The starting design was a 70-residue minibinder set against a KTSC domain-containing protein from Dyadobacter luteus.

Starting binder: MKLKILMVEVDQLRPDLIHVVFAYKPDDAKPTEKGKSNALPFKKYPGESEAEIYRRAYALAERKVAELAQ

Target: MLACRNSISGEKLLASINTIKSDLENMVAAKSCAANAGDCRLKVIFEPSGCPLVYVYNSKDVDSLKLASKFSELKRLQREYAIDNPIGPVCDYYILDSLYVKDCKCVAGLKGRGF

Modelled complex:
């Protein structure tokens, strides 16, 4: 099939990336009341430009293996996109260094620990 | 400028390519103040140790930060 001969356009790749980002947001969306901060997770994925994508969630709301697979697929597609689109912006960055429960939701915050 | 390496990772598609992600901010910035982040690719050489890779990544990030501060 000839759509397969390395001719996937940047537009098609970007659409796939955006779909996976939406899927990830839906997968990590709060589905139950978080009871314990120990169940909260913070995952940071860096785009090829170095910009952080931050996901804070209750581990009880997700299938961890499916989530890890989606993160890996996102990273792969972003690397593929970057081959022909190498320039990205310098990004703002905060060190998120705490996880806690507020109003039944997992929240990440700053305690000022280091850098 | 102060500098922190955030990630050093081999490219999933190109195993001879490594990516470093790093953050930087002014020396007098407070720990809770936002900084900037950026990323650079560089070549992985056969037989390189993780320590050698890290040292090259850090040196590249330092040069880039110096360039961006101008």
């Amino acid at each position: 099939m000839l759509a397969c001969r390395n001719s996937i356009s940047g537009e098609k790749l970007l659409a796939s990336i955006n779909t996976i980002k939406s899927d990830l947001e839906n997968m990590v969306a709060a589905k139950s009341c978080a009871a314990n901060a120990g169940d909260c997770r913070l995952k940071v994925i860096f785009e090829p430009s170095g910009c952080p994508l931050v996901y804070v969630y209750n581990s009880k709301d997700v299938d961890s293996l499916k989530l890890a697979s989606k993160f890996s697929e996102l990273k792969r597609l972003q690397r593929e996109y970057a081959i022909d689109n190498p320039i990205g912006p310098v990004c703002d960055y905060y060190i998120l260094d705490s996880l806690y429960v507020k109003d039944c939701k997992c929240v990440a915050g700053l305690k000022g620990r280091g850098f | 400028m102060k500098l922190k390496i955030l990630m050093v990772e081999v490219d999933q598609l190109r195993p001879d390519l490594i990516h470093v992600v790093f953050a930087y901010k002014p020396d007098d910035a407070k720990p809770t103040e936002k900084g900037k982040s950026n990323a650079l690719p560089f070549k992985k050489y056969p037989g390189e140790s993780e320590a050698e890779i890290y040292r090259r990544a850090y040196a590249l990030a330092e040069r880039k930060v110096a360039e961006l501060a101008q």

All structures and binding effects described here were computed, not measured.

The binder's third strand ran along the target, with Gly35, Ser37 and Ala39 forming backbone hydrogen bonds to target Tyr93, Cys91 and Ser49. On the other strands, binder Leu6, Val21 and Ala23 covered an aromatic patch of target Phe46, Tyr93 and Phe115. Each variant below was built on the best design so far, the incumbent, and compared with it.

## Variant 1: L13S, K25E, K34E

Binder Leu13 lay against target Arg76, Arg79 and Glu80, Lys25 held target Phe115, and Lys34 paired with target Asp92. With these mutations engineered in, the binder was predicted to be a far looser partner. No reliable pose emerged, but reversing the charge beside Asp92 may have caused repulsion.

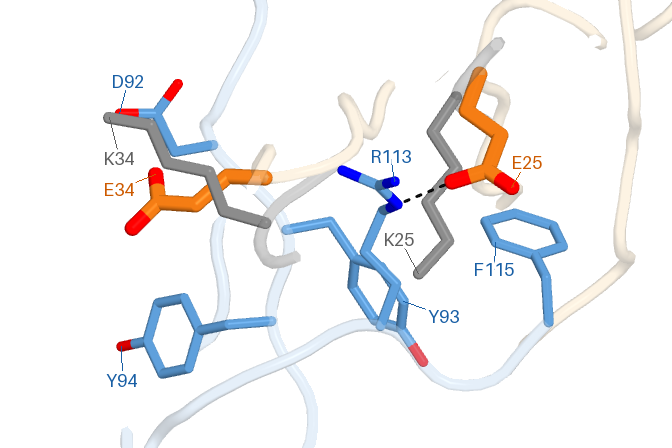
K34E and K25E near target Asp92, Tyr94 and Phe115, with old side chains gray, new ones orange and target residues blue. Only one of the repeated predictions is pictured each time, with dashes for its possible hydrogen bonds; some don't hold up in repeat predictions, and the text doesn't count them.

## Variant 2: M7E, K36W

Binder Met7 touched target Phe46, while Lys36 met target Val90 and Asp92. With the mutations introduced, computed affinity held about steady, and the incumbent stayed. Trp36 retained only Val90, but Glu7 formed a salt bridge to target Lys75, perhaps offsetting the one lost at Asp92.

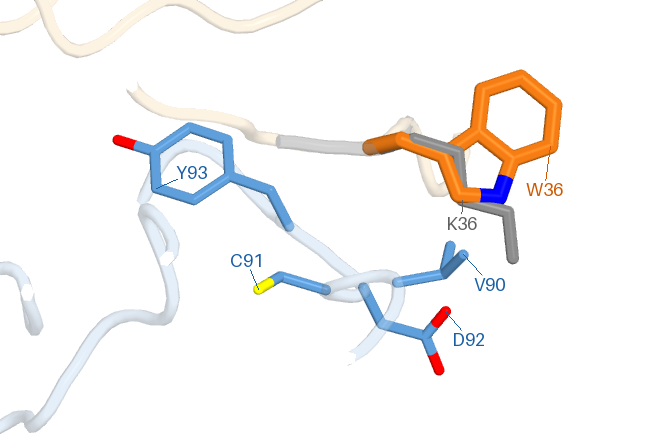
K36W beside target Val90 and Asp92.

## Variant 3: L13V, H19Q

Binder Leu13 rested on a target helix, where His19 hydrogen-bonded to target Arg79. The variant was expected to keep roughly the incumbent's affinity and was not adopted. Val13 still reached target Arg79 and Glu80, while Gln19 only grazed the surface, suggesting that the histidine's bond was dispensable.

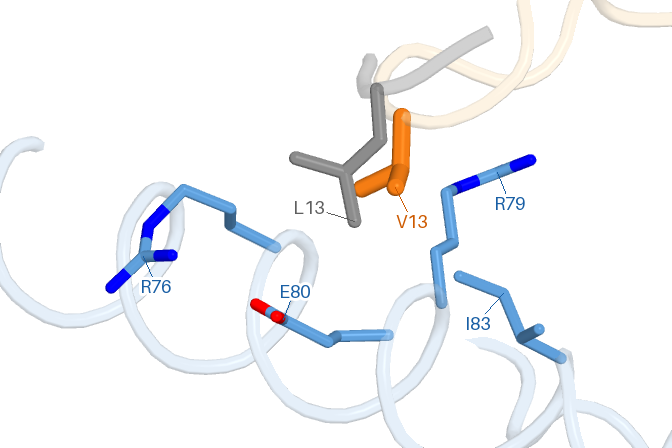
L13V near target Arg76, Arg79 and Glu80.

## Variant 4: H19R, K64R

Binder His19 bonded to target Arg79; Lys64, on the binder's helix, had no stable partner. In silico, affinity improved, and this variant became the incumbent. Arg19 settled against target Pro48, and Arg64 brushed target Ile87 and Gly88. Binder Glu9 gained a salt bridge to Arg79, while Tyr24 and Asn38 engaged target Val90 and Ser49, respectively. This wider adjustment may explain the gain, though neither mutation was tested alone.

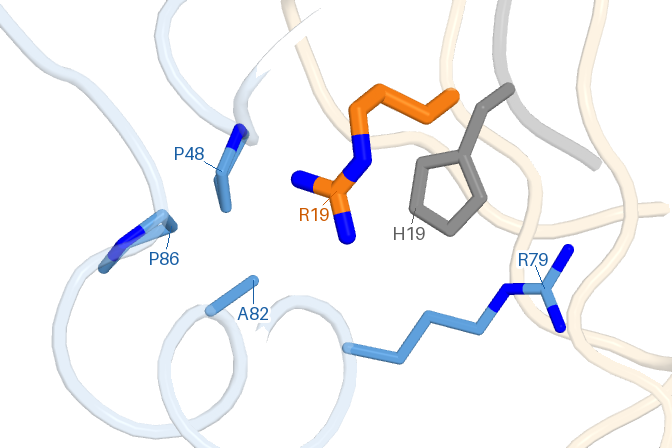
H19R near target Pro48, Arg79 and Pro86.

## Variant 5: K34L, N38S

On the third strand, binder Lys34 paired with target Asp92, and Asn38 bonded to the backbone of target Ser49, Gly88 and Pro89. In the modelled complex, the variant bound far less favorably. Leu34 stayed in contact without the salt bridge, and the shorter Ser38 missed Ser49. Either polar loss could have mattered.

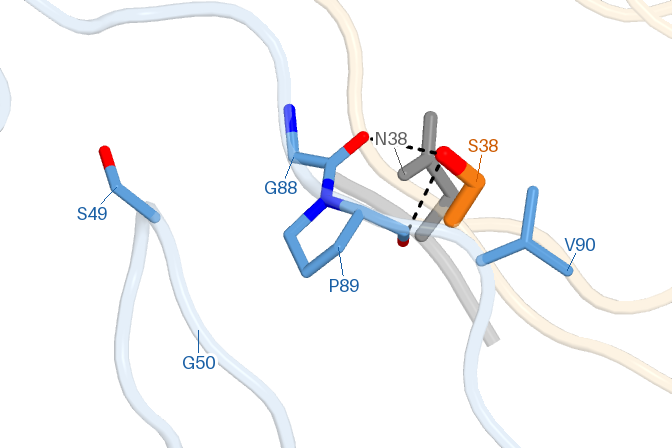
N38S near target Ser49, Gly88 and Pro89.

## Variant 6: L6V, E9D, L40R

Binder Leu6 covered target Phe46 and Tyr93, Glu9 paired with target Lys75 and Arg79, and Leu40 met target Ile87. The prediction was much looser binding. Val6 and Asp9 kept those partners, and Arg40 bonded instead to the backbone of target Pro86. The contacts do not readily explain so large a drop.

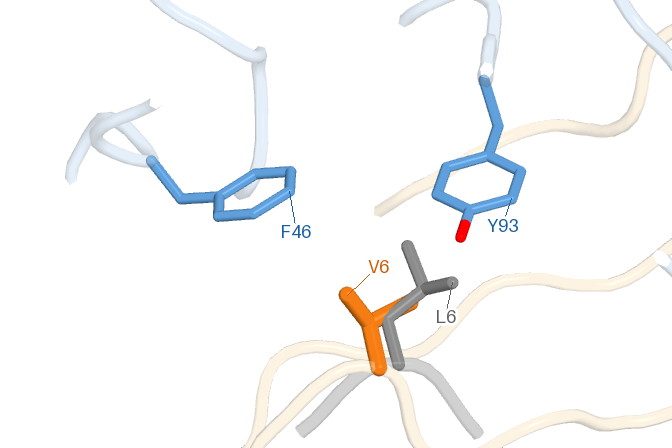
L6V against target Phe46 and Tyr93.

## Variant 7: A39Q, R64E

Binder Ala39 shared a backbone bond with target Ser49, and Arg64 skimmed target Ile87 and Gly88. So mutated, the binder was modelled as a much looser partner, and it could not be placed with confidence. Glutamine may have crowded the paired backbones, or the charge reversal may have been costly.

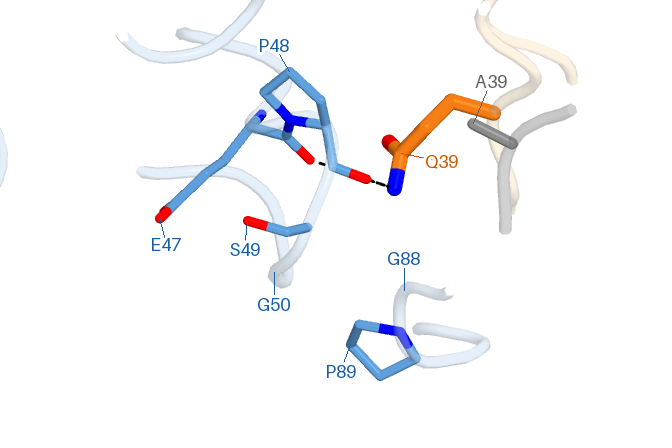
A39Q near target Pro48, Ser49 and Gly50.

## Variant 8: P31W, G35R

Binder Pro31, in a loop, lightly met the target's C-terminal tail, and Gly35 bonded to target Tyr93. With both replaced, predicted affinity fell. Arg35 kept the backbone bond and leaned on target Tyr93 and Phe115, but Trp31 found no lasting contact. Losing proline and glycine may have disturbed the local backbone shape.

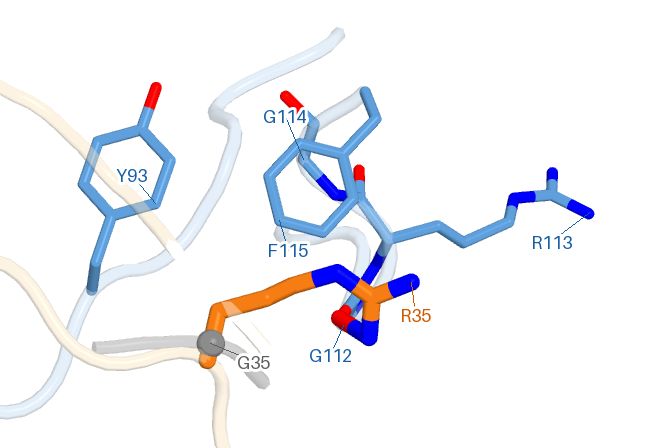
G35R near target Tyr93 and Phe115.

## Variant 9: E9V, L68F

Binder Glu9 paired with target Lys75 and Arg79, and helix residue Leu68 touched target Val90. The variant was expected to lose much of its affinity. Phe68 still met Val90, but Val9 merely grazed target Pro48. The lost salt bridges were a plausible cause, although L68F could have contributed.

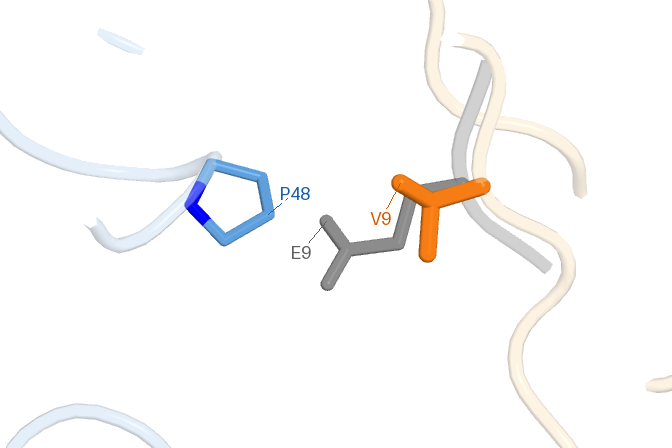
E9V near target Pro48, with the old binder laid onto the new pose.

## Variant 10: R64K, L68F

Binder Arg64 lay at the edge of target Ile87 and Gly88, with Leu68 against target Val90. In silico, affinity declined steeply. Lys64 had no stable contact, Phe68 scarcely reached Val90, and binder Tyr24 lost it. Both variants carrying Phe68 fared badly, hinting that the ring fitted poorly.

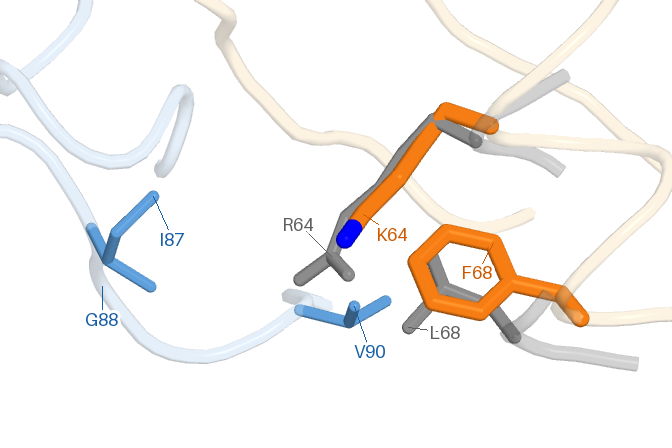
L68F and R64K near target Ile87, Gly88 and Val90.

## Variant 11: P31S, T32H, K34R

Binder Pro31 and Thr32 sat by target Gly112, and Lys34 met target Asp92 and Tyr94. In the computed complex, binding was far less favorable. Ser31 and His32 made only glancing contacts, and Arg34 kept Tyr94 but lost Asp92. Positive charge alone apparently did not secure that salt bridge.

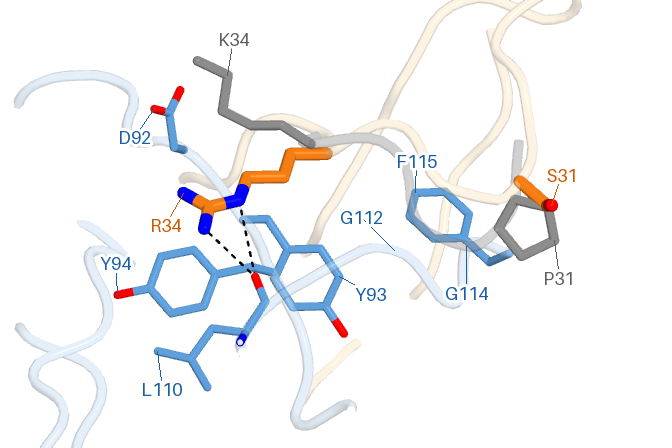
K34R and P31S near target Asp92, Tyr94 and Gly112.

## Variant 12: G35D, K36I, S37L

Binder Gly35, Lys36 and Ser37 lined target Val90 through Tyr93, with Ser37 also bonding to the backbone of target Gly50. Here the forecast was far weaker binding, with no dependable pose. Leucine lacks serine's hydroxyl, and added bulk probably disrupted the strand pairing.

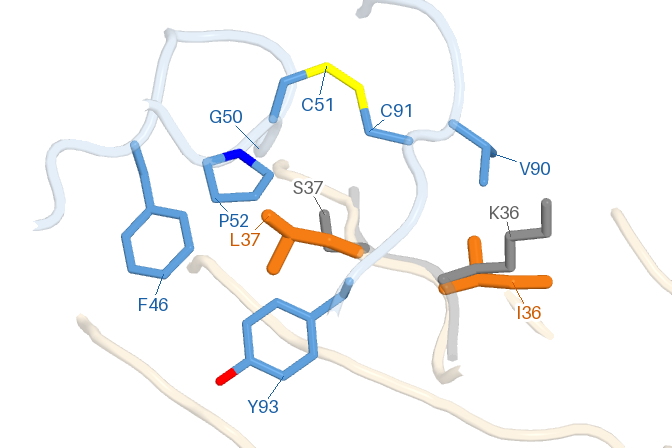
S37L and K36I near target Gly50, Val90 and Cys91, laid onto the earlier design's pose.

## Variant 13: E9I, L40A

Binder Glu9 bridged target Lys75 and Arg79, while Leu40 touched target Ile87. These mutations made the binder a far looser predicted partner. Its placement was uncertain, but as in variant 9, removing the acid opposite a basic patch was a likely cost.

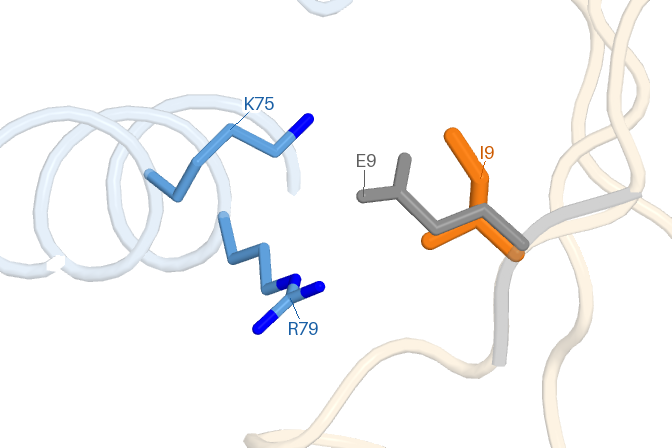
E9I near target Lys75 and Arg79, laid onto the earlier design's pose.

## Variant 14: K4L, M7E, K36W

Binder Lys4 and Met7, on the first strand, touched target Phe115 and Phe46, and Lys36 met target Val90 and Asp92. With the mutations introduced, computed affinity rose, giving a new incumbent. Leu4 lay against Phe115 and Trp36 against Val90, while Glu7 brushed target Phe46 and Lys75. Because M7E with K36W had been neutral earlier, leucine on the aromatic ring may have made the difference, though the background had also changed.

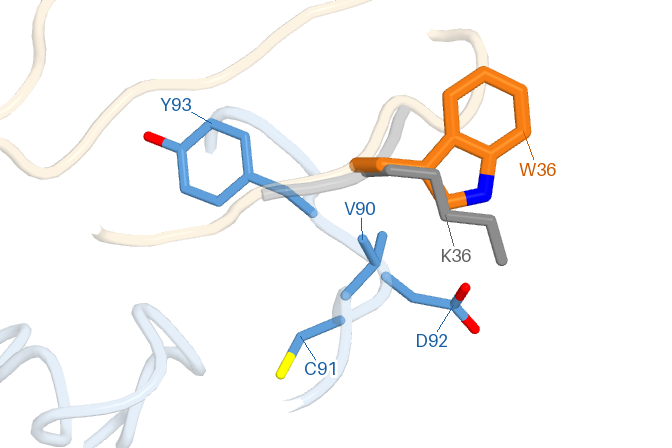
K36W alongside target Val90 through Tyr93.

## Variant 15: L6W, V21Y

Binder Leu6 and Val21 shared target Phe46, and Leu6 also met target Tyr93. The modelled variant bound far less favorably. Trp6 kept its partners, but Tyr21 moved to target Gly50, and contacts along the target's tail rearranged. The larger rings probably overfilled this patch.

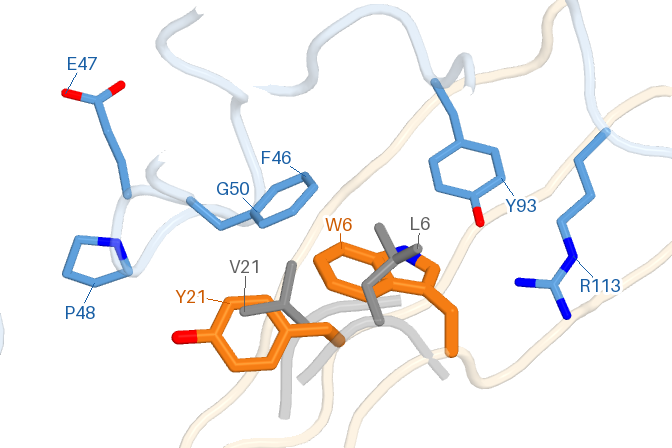
L6W and V21Y near target Phe46, Gly50 and Tyr93.

## Variant 16: L17E, Y24E

On the second strand, binder Leu17 grazed target Ile83, and Tyr24 rested on target Val90. Much looser binding was predicted, and no convincing pose was found. Carboxylates are costly to strip of water, so they likely suited these nonpolar neighbors poorly.

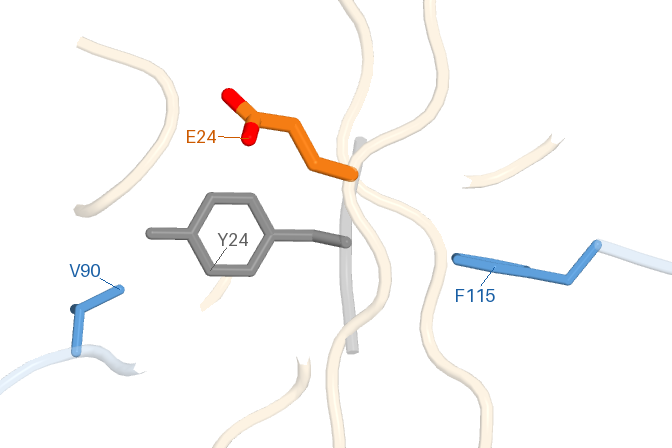
Y24E near target Val90 and Phe115, laid onto the earlier design's pose.

## Variant 17: L60H, A69L

Neither Leu60 nor Ala69, on the binder's helix, had a steady target contact. With both mutated, the binder was predicted to be a tighter partner and became the incumbent. His60 and Leu69 also stayed off the target, so the contacts do not explain the gain.

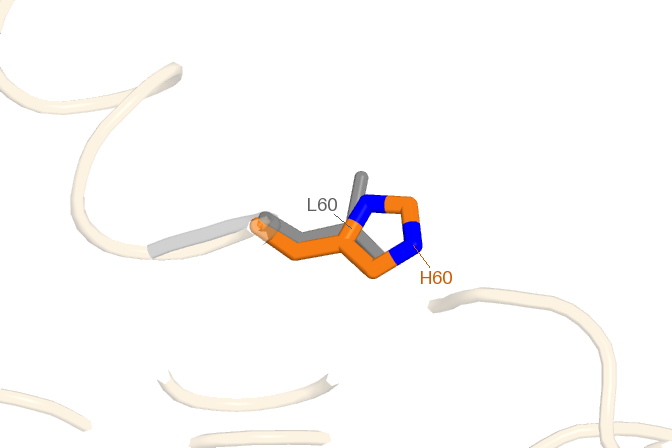
L60H, with no target residue close enough to draw.

## Variant 18: A23D, K30Y

Binder Ala23 nestled against target Tyr93 and Phe115, and loop residue Lys30 skimmed Phe115. The variant was expected to suffer a large loss of affinity. No trustworthy pose resulted, possibly because aspartate put a charge against the aromatic patch.

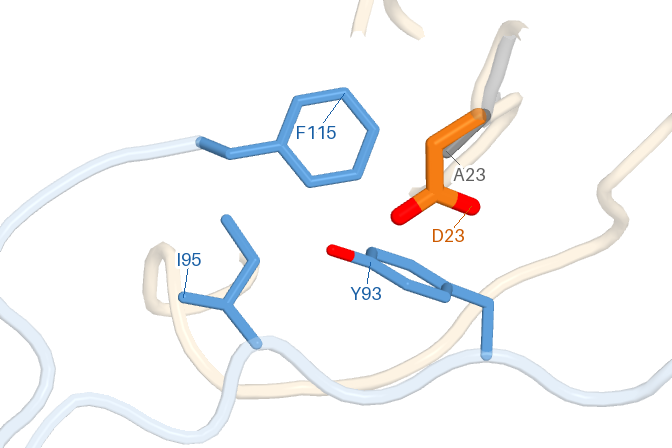
A23D near target Tyr93, Ile95 and Phe115, laid onto the earlier design's pose.

## The resulting design

Variant 17 was the best overall, with far better predicted binding than the start. It carried K4L, M7E, H19R, K36W, L60H, K64R and A69L.

Final binder: MKLLILEVEVDQLRPDLIRVVFAYKPDDAKPTEKGWSNALPFKKYPGESEAEIYRRAYAHAERRVAELLQ

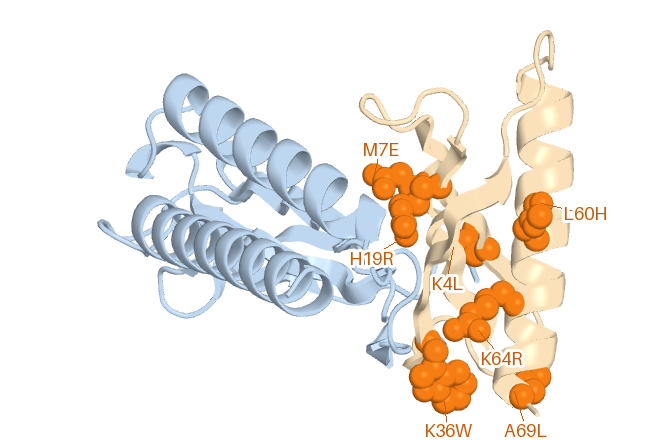
The final complex, with the target pale blue, the binder pale orange and side chains that differ from the start as orange spheres.

## What the target wants

Since mutations always came in groups, preferences at single positions remain inferences. The predictions favored a binder strand paired with the target backbone through small Gly35, Ser37 and Ala39, with Asn38 adding hydrogen bonds. They favored modest nonpolar side chains at binder positions 4, 6, 21 and 23 over target Phe46, Tyr93 and Phe115, and binder Tyr24 and Leu68 around target Val90, where Trp36 was also accommodated.

Among charged residues, they favored binder Glu9 facing target Lys75 and Arg79, Lys34 facing target Asp92, and Arg19 beside target Pro48, introduced together with Arg64. The changes to avoid, by these predictions, were removing the salt bridges at positions 9 and 34, placing acids against nonpolar patches, and adding bulk at positions 6, 21, 35, 37, 39 or 68.